Engineer: The target is a putative quinol monooxygenase from Bacteroidota: MINIIIPFQVKTQSLEKVHSIIGDFLLEIQKNEPGTLLYKSFQQKDDPSKFIHVMTFKDEAAQLYHRQSTHCKKFVDALYPLCEMDPQPTFYHEIIANTTK

The starting minibinder is: DSAEEAFRRASRELEREFGVPLSSAFYEQMREIAENSSAEQASRDADRFARRFLRRQQSRKLRSRRNRERALRALRRFFYKTFLRIF

Backbone model:
């Protein structure tokens, strides 16, 4: 499994647009990417310009399929110009997950 | 911005800040790394390549550890923004 966490910060005047393009992006992932097991977008409560994306792919092929998709290319082209702080992706091993009822 | 425009801008920035111009051979190597590997492996290979590239530079500005770290961050940012673009 491939785990990636991406913190980023957007320009404050772009927040409405960022919410829109994130919504469209995750909808496409939900429809078209069975190999993307988890894709979450978080906005920081105390600073709404700060975001984290958390994602898990089944394998490297699923991550590559996602990265090469038209909707991913469209999303990155729209998002990068809106960033105050560039995305900082980092790769992780999952140690343990706890689920609650 | 096209990848070529991003490269020219990054090359001018690194030359101005650190005395390190980028060549077309550098550009092509970074592109090949991104196209031929998974995102995780491409990130490792690009970092290794960028570190090796900076070690071979003779710029006096790169004698500083702080400036070497700043240059590496700039090369990593260029690679991620231009070729890999993970989300």

Analyst: Every structure and outcome here comes from computed predictions, not from measurements.

Engineer: With I86N, is binding to the target tightened or loosened?

Analyst: Loosened, by the look of the prediction. The binder's I86, in its terminal loop, rests against target I4, P89 and F91. With asparagine, no reliable pose emerges, probably because a polar amide suits that greasy patch poorly.

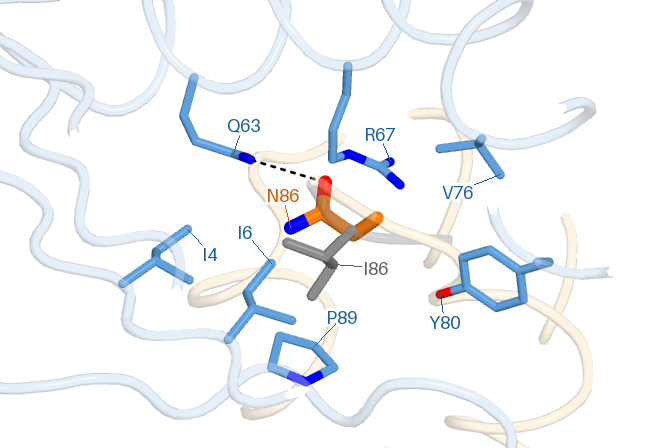
I86N near target I4, P89 and F91, with the old side chain gray, the new one orange and target residues blue. The close-ups each come from a single predicted structure, whose polar contacts are dashed; the text goes by what most predictions agree on, which may be fewer bonds.

Engineer: What does L84S do to the binder's affinity?

Analyst: Lowers it, in the model. Leucine in this loop lies against target R67, and with serine the binder's placement becomes uncertain. Serine is presumably too small and polar to cover the arginine's hydrocarbon stem.

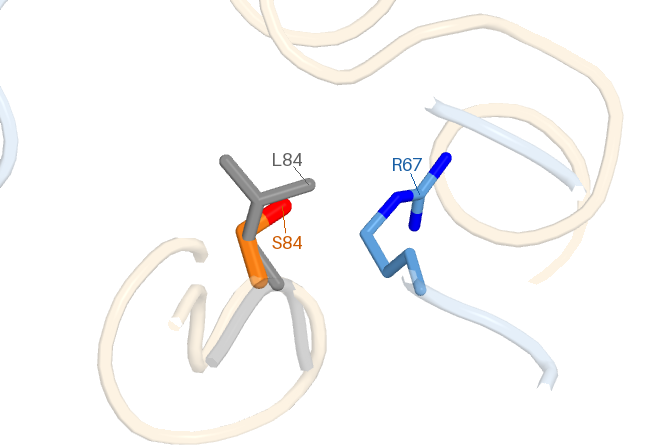
L84S beside target R67.

Engineer: With S43F, does the binder become less sticky?

Analyst: No, it is predicted to be about equally sticky. Either residue touches target F91 from helix 3. Elsewhere, binder E35 gains a backbone hydrogen bond to target Q68, while binder R77 loses its salt bridge to target D86.

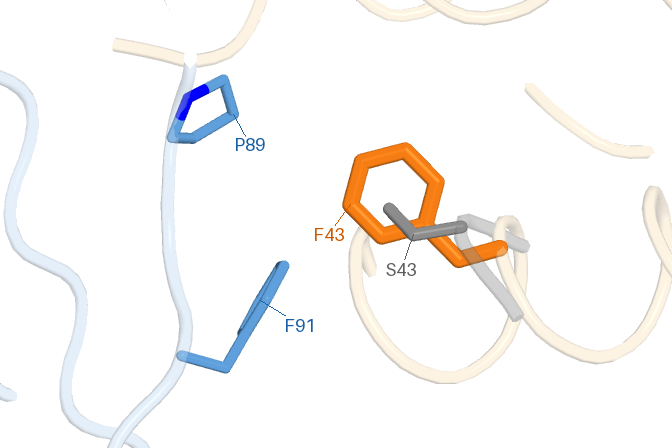
S43F near target P89 and F91.

Engineer: True or false: the binder mutation Y80F strengthens binding.

Analyst: False; predicted binding is essentially unchanged. Both rings sit on target P89 from helix 4, so the hydroxyl seems dispensable, although binder R77 again loses its salt bridge.

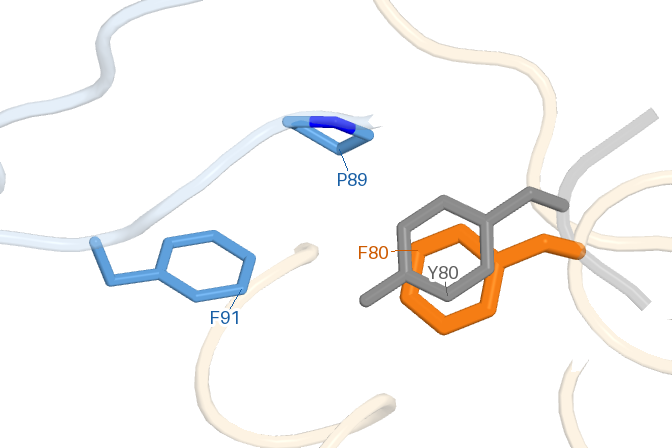
Binder Y80F near target P89 and F91.

Engineer: Before I put L84W on the order sheet, does it hurt binding?

Analyst: Yes, modelled binding suffers. Leucine's contact with target R67 gives way to an uncertain pose. Since serine also loses ground, the site may need a particular fit, with tryptophan too bulky.

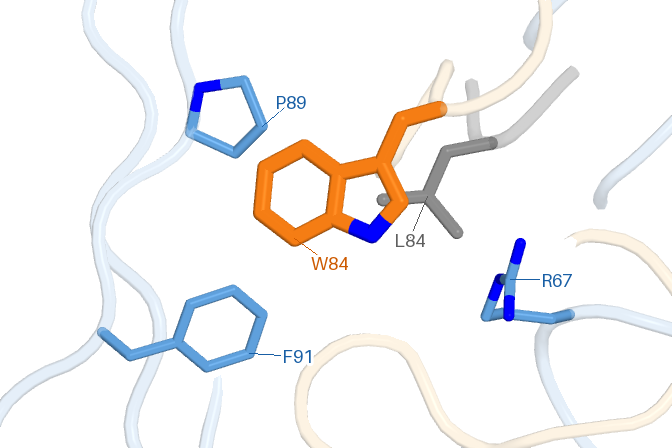
L84W with target R67, P89 and F91.

Engineer: Would M30F make the binder better?

Analyst: Probably not; the prediction looks unchanged. Neither residue at this helix 2 position keeps any consistent contact with the target.

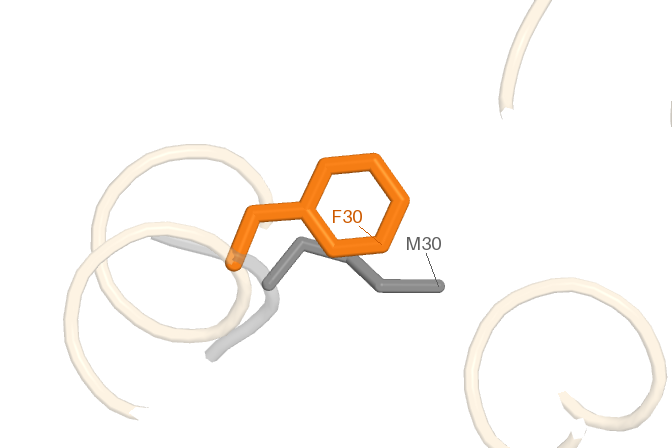
M30F, with no target residue close enough to draw.

Engineer: Does I86K tighten or loosen binding?

Analyst: Loosens it greatly, by the look of the model. Isoleucine's packing against target I4, P89 and F91 is replaced by no dependable arrangement. Burying a charge there is likely costly, as is the nearby positive target R67.

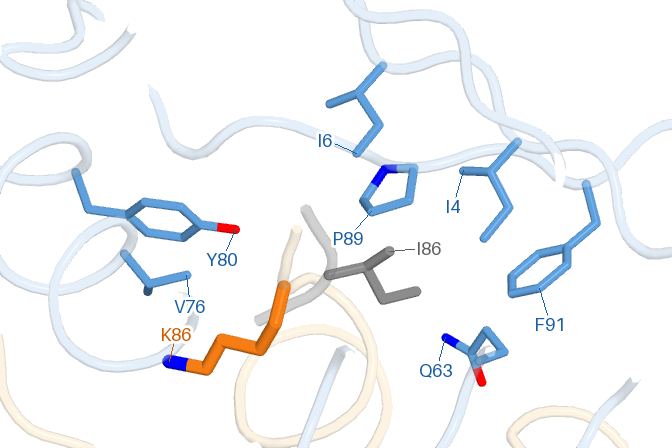
I86K near target I4, P89 and F91.

Engineer: What does A39D do to affinity?

Analyst: Nothing meaningful; predicted affinity holds steady. Alanine on helix 3 touches only target F91. Aspartate keeps that, adds packing and hydrogen bonds with target Q63, and forms a salt bridge to target R67. The cost of stripping water from these polar groups may cancel the gain.

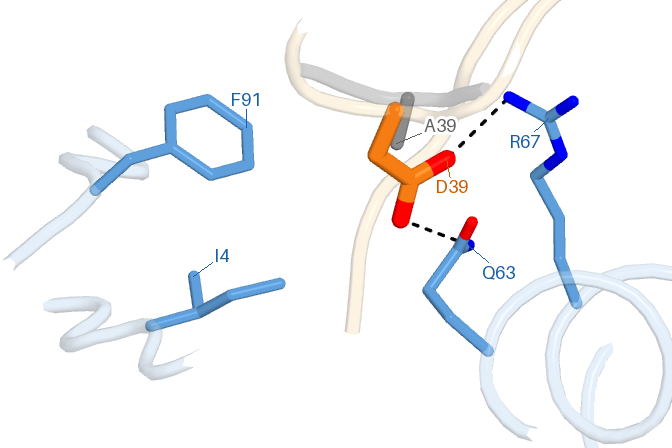
A39D with target Q63, R67 and F91.

Engineer: Does R85P make the binder less sticky?

Analyst: No, it is predicted to become stickier, and this is now the working design. Arginine packs against target V76, hydrogen-bonds to its backbone and pairs with target D77. Proline keeps only the packing, and binder I86 loses touch with target I4. Contacts don't explain the gain; proline may stiffen the loop in a useful shape.

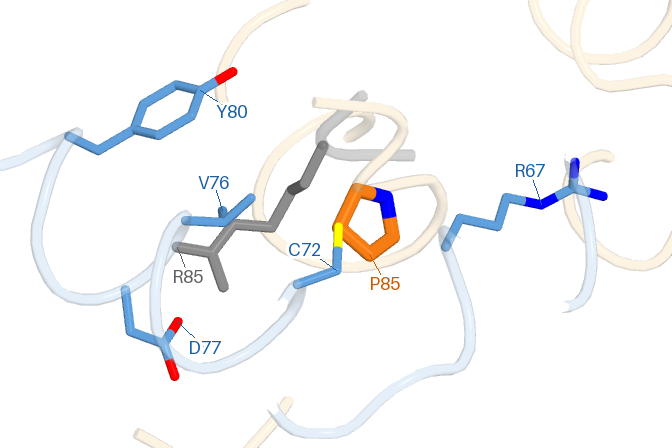
R85P near target V76 and D77.

Engineer: True or false: adding K81T+F87M strengthens binding.

Analyst: True, predicted binding improves greatly, and both mutations join the working design. At the end of helix 4, threonine keeps lysine's contacts with target V76 and Y80 and adds a backbone hydrogen bond to target K73.

Methionine, the binder's last residue, occupies phenylalanine's pocket of target I6, F8, H53, F75, V76 and P87. It retains backbone hydrogen bonds to target Y39 and H66 but drops contact with target L79 and Y80. Binder R73 also gains contacts with target C83, E84 and D86. This round cannot divide the credit between the mutations.

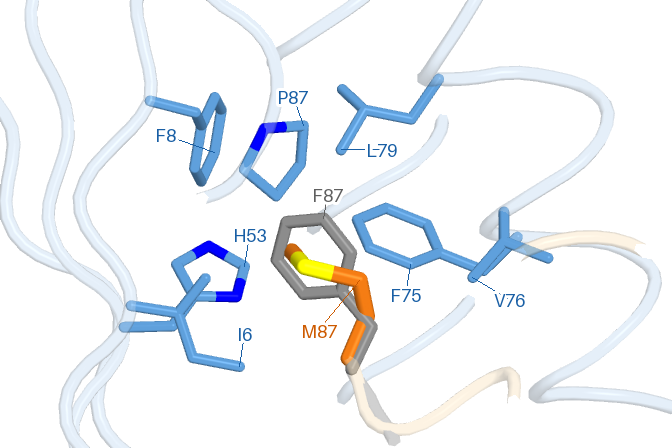
F87M among target I6, F8, H53, F75, V76, L79 and P87.

Engineer: Before I order the binder with R76M+Y80V, does that pair hurt binding?

Analyst: Yes, badly, in the prediction. In the working design, binder R76 hydrogen-bonds to target Q88 and binder Y80 covers target P89. The variant has no trustworthy pose, and either change could be responsible.

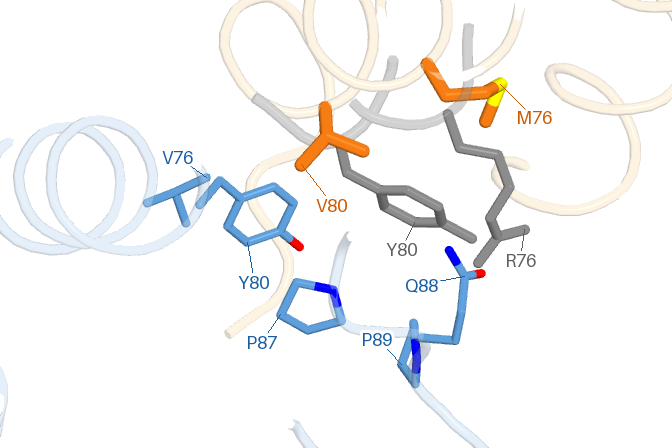
Binder R76M+Y80V near target Q88 and P89.

Engineer: Would Y80V alone make the binder better?

Analyst: Probably not; the prediction looks far worse. Valine touches the target's Y80 instead of P89, and binder I86 loses contact with target R67. Since phenylalanine is tolerated here, an aromatic ring on P89 seems to matter. This mutation could account for the previous round's drop, leaving R76M's effect unknown.

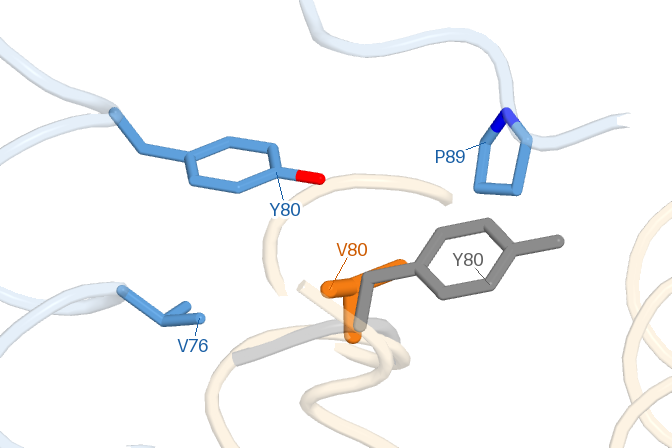
Binder Y80V near target V76, Y80 and P89.

Engineer: With R73S+M87F, is binding tightened or loosened?

Analyst: Loosened, going by the model. Binder R73, on helix 4, forms a salt bridge with target D86 and hydrogen bonds to the backbone of target C83 and E84; serine only grazes D86. Phenylalanine regains target L79 and Y80, while binder R77 and I86 lose their respective contacts with target Y80 and R67. Either mutation could be the cause.

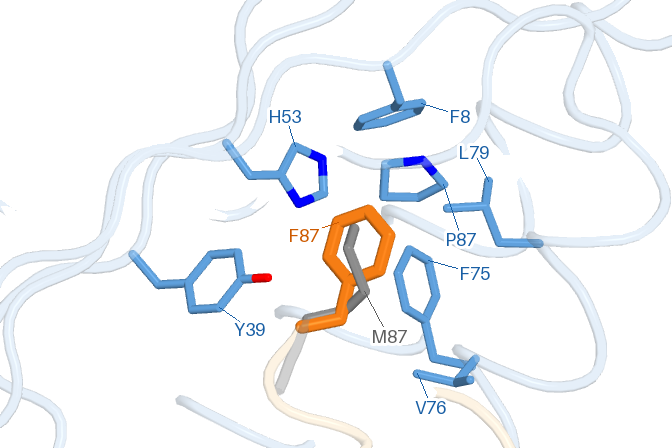
M87F among target F8, H53, F75 and L79.

Engineer: What does M87F by itself do to affinity?

Analyst: Lowers it, as computed. Phenylalanine keeps methionine's contacts and adds target F25, L79 and Y80, yet fares worse. Flexible methionine may fit the pocket with less strain than a rigid ring. That supports a share for F87M in the earlier gain and leaves the cost of R73S unresolved.

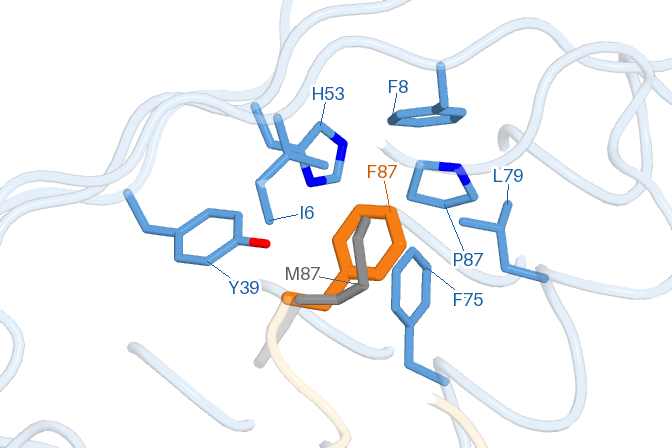
M87F among target I6, F8, H53, F75 and L79.

Engineer: Does I86K make the current working design less sticky?

Analyst: Yes, far less sticky in the prediction. Isoleucine here lies against target R67 and P89, and lysine again leaves the pose unsettled. The improved surroundings apparently cannot compensate for a charge at this site.

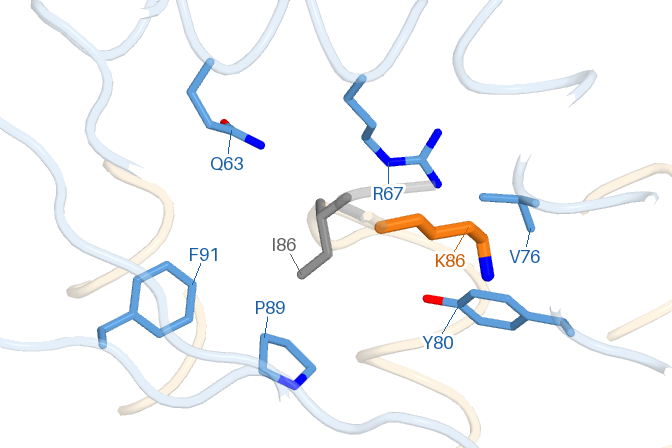
I86K near target R67, P89 and F91.

Engineer: True or false: A34G+N36R strengthens binding.

Analyst: False; modelled binding is essentially unchanged. Binder position 34, on helix 2, only brushes target R67 with either residue. In the following loop, arginine makes a backbone hydrogen bond to R67 that asparagine lacks, and binder S37 gains one too. Binder I86 trades target R67 for I4, with no net benefit from these shifts.

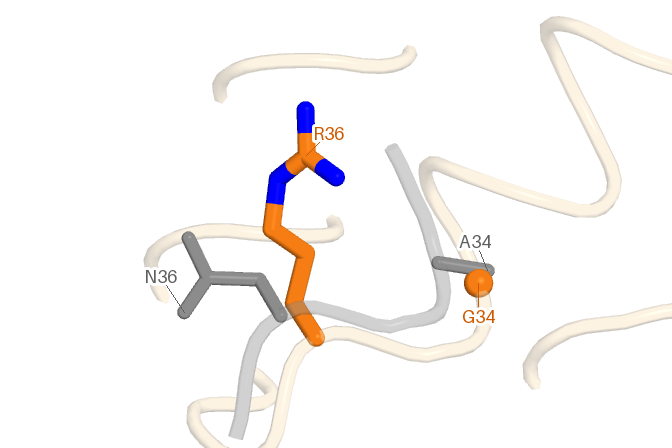
A34G+N36R, with no target residue close enough to draw.

Engineer: Before I put L84F on the order sheet, does it hurt binding?

Analyst: No, it is predicted to help, and it enters the working design. Like leucine, phenylalanine rests on target R67. Binder A39 gains contacts with target E60 and Q63, binder P85 reaches target C72, and binder I86 loses R67. A flat ring may suit arginine while avoiding tryptophan's bulk, though tryptophan and serine appear only in the starting background.

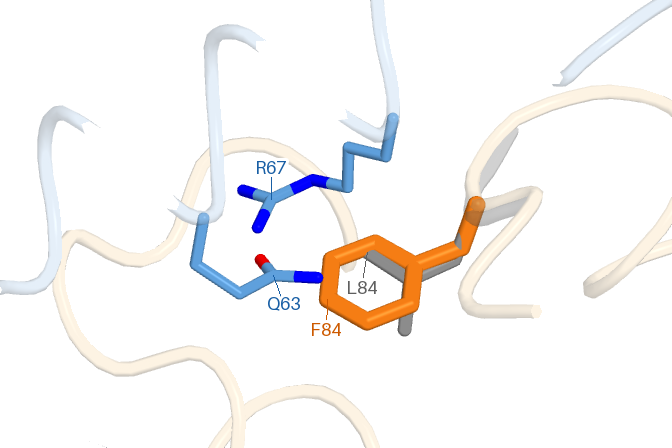
L84F beside target Q63 and R67.

Engineer: Which design comes out best overall?

Analyst: The one carrying K81T+L84F+R85P+F87M, with a confidently modelled interface and far better predicted binding than the start: DSAEEAFRRASRELEREFGVPLSSAFYEQMREIAENSSAEQASRDADRFARRFLRRQQSRKLRSRRNRERALRALRRFFYTTFFPIM

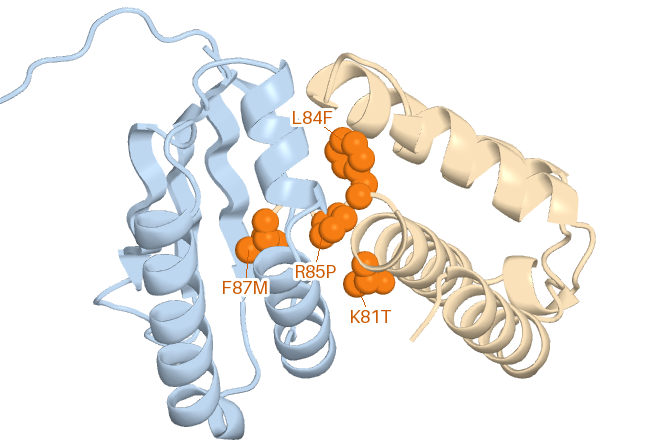
The final complex, with the target pale blue, the binder pale orange and side chains that differ from the start as orange spheres.

Engineer: So what does this target want from a binder?

Analyst: The predictions favor a snug, largely nonpolar terminal loop. That means phenylalanine at binder 84 against target R67, proline at 85 beside target V76, isoleucine at 86 on target I4, P89 and F91, and methionine at 87 in the pocket around target I6, F8 and F75.

On helix 4, they favor an aromatic residue at binder 80 over target P89. Binder T81 and the salt bridges from binder R73 and R77 to target D86 belong to the best design, but their individual value is unestablished.

They argue against asparagine or lysine at binder 86, serine or tryptophan at 84, valine at 80 and a return to phenylalanine at 87. The mutations at binder 30, 34, 36, 39 and 43 change little, even when they add contacts, so fit at the central positions appears to matter most.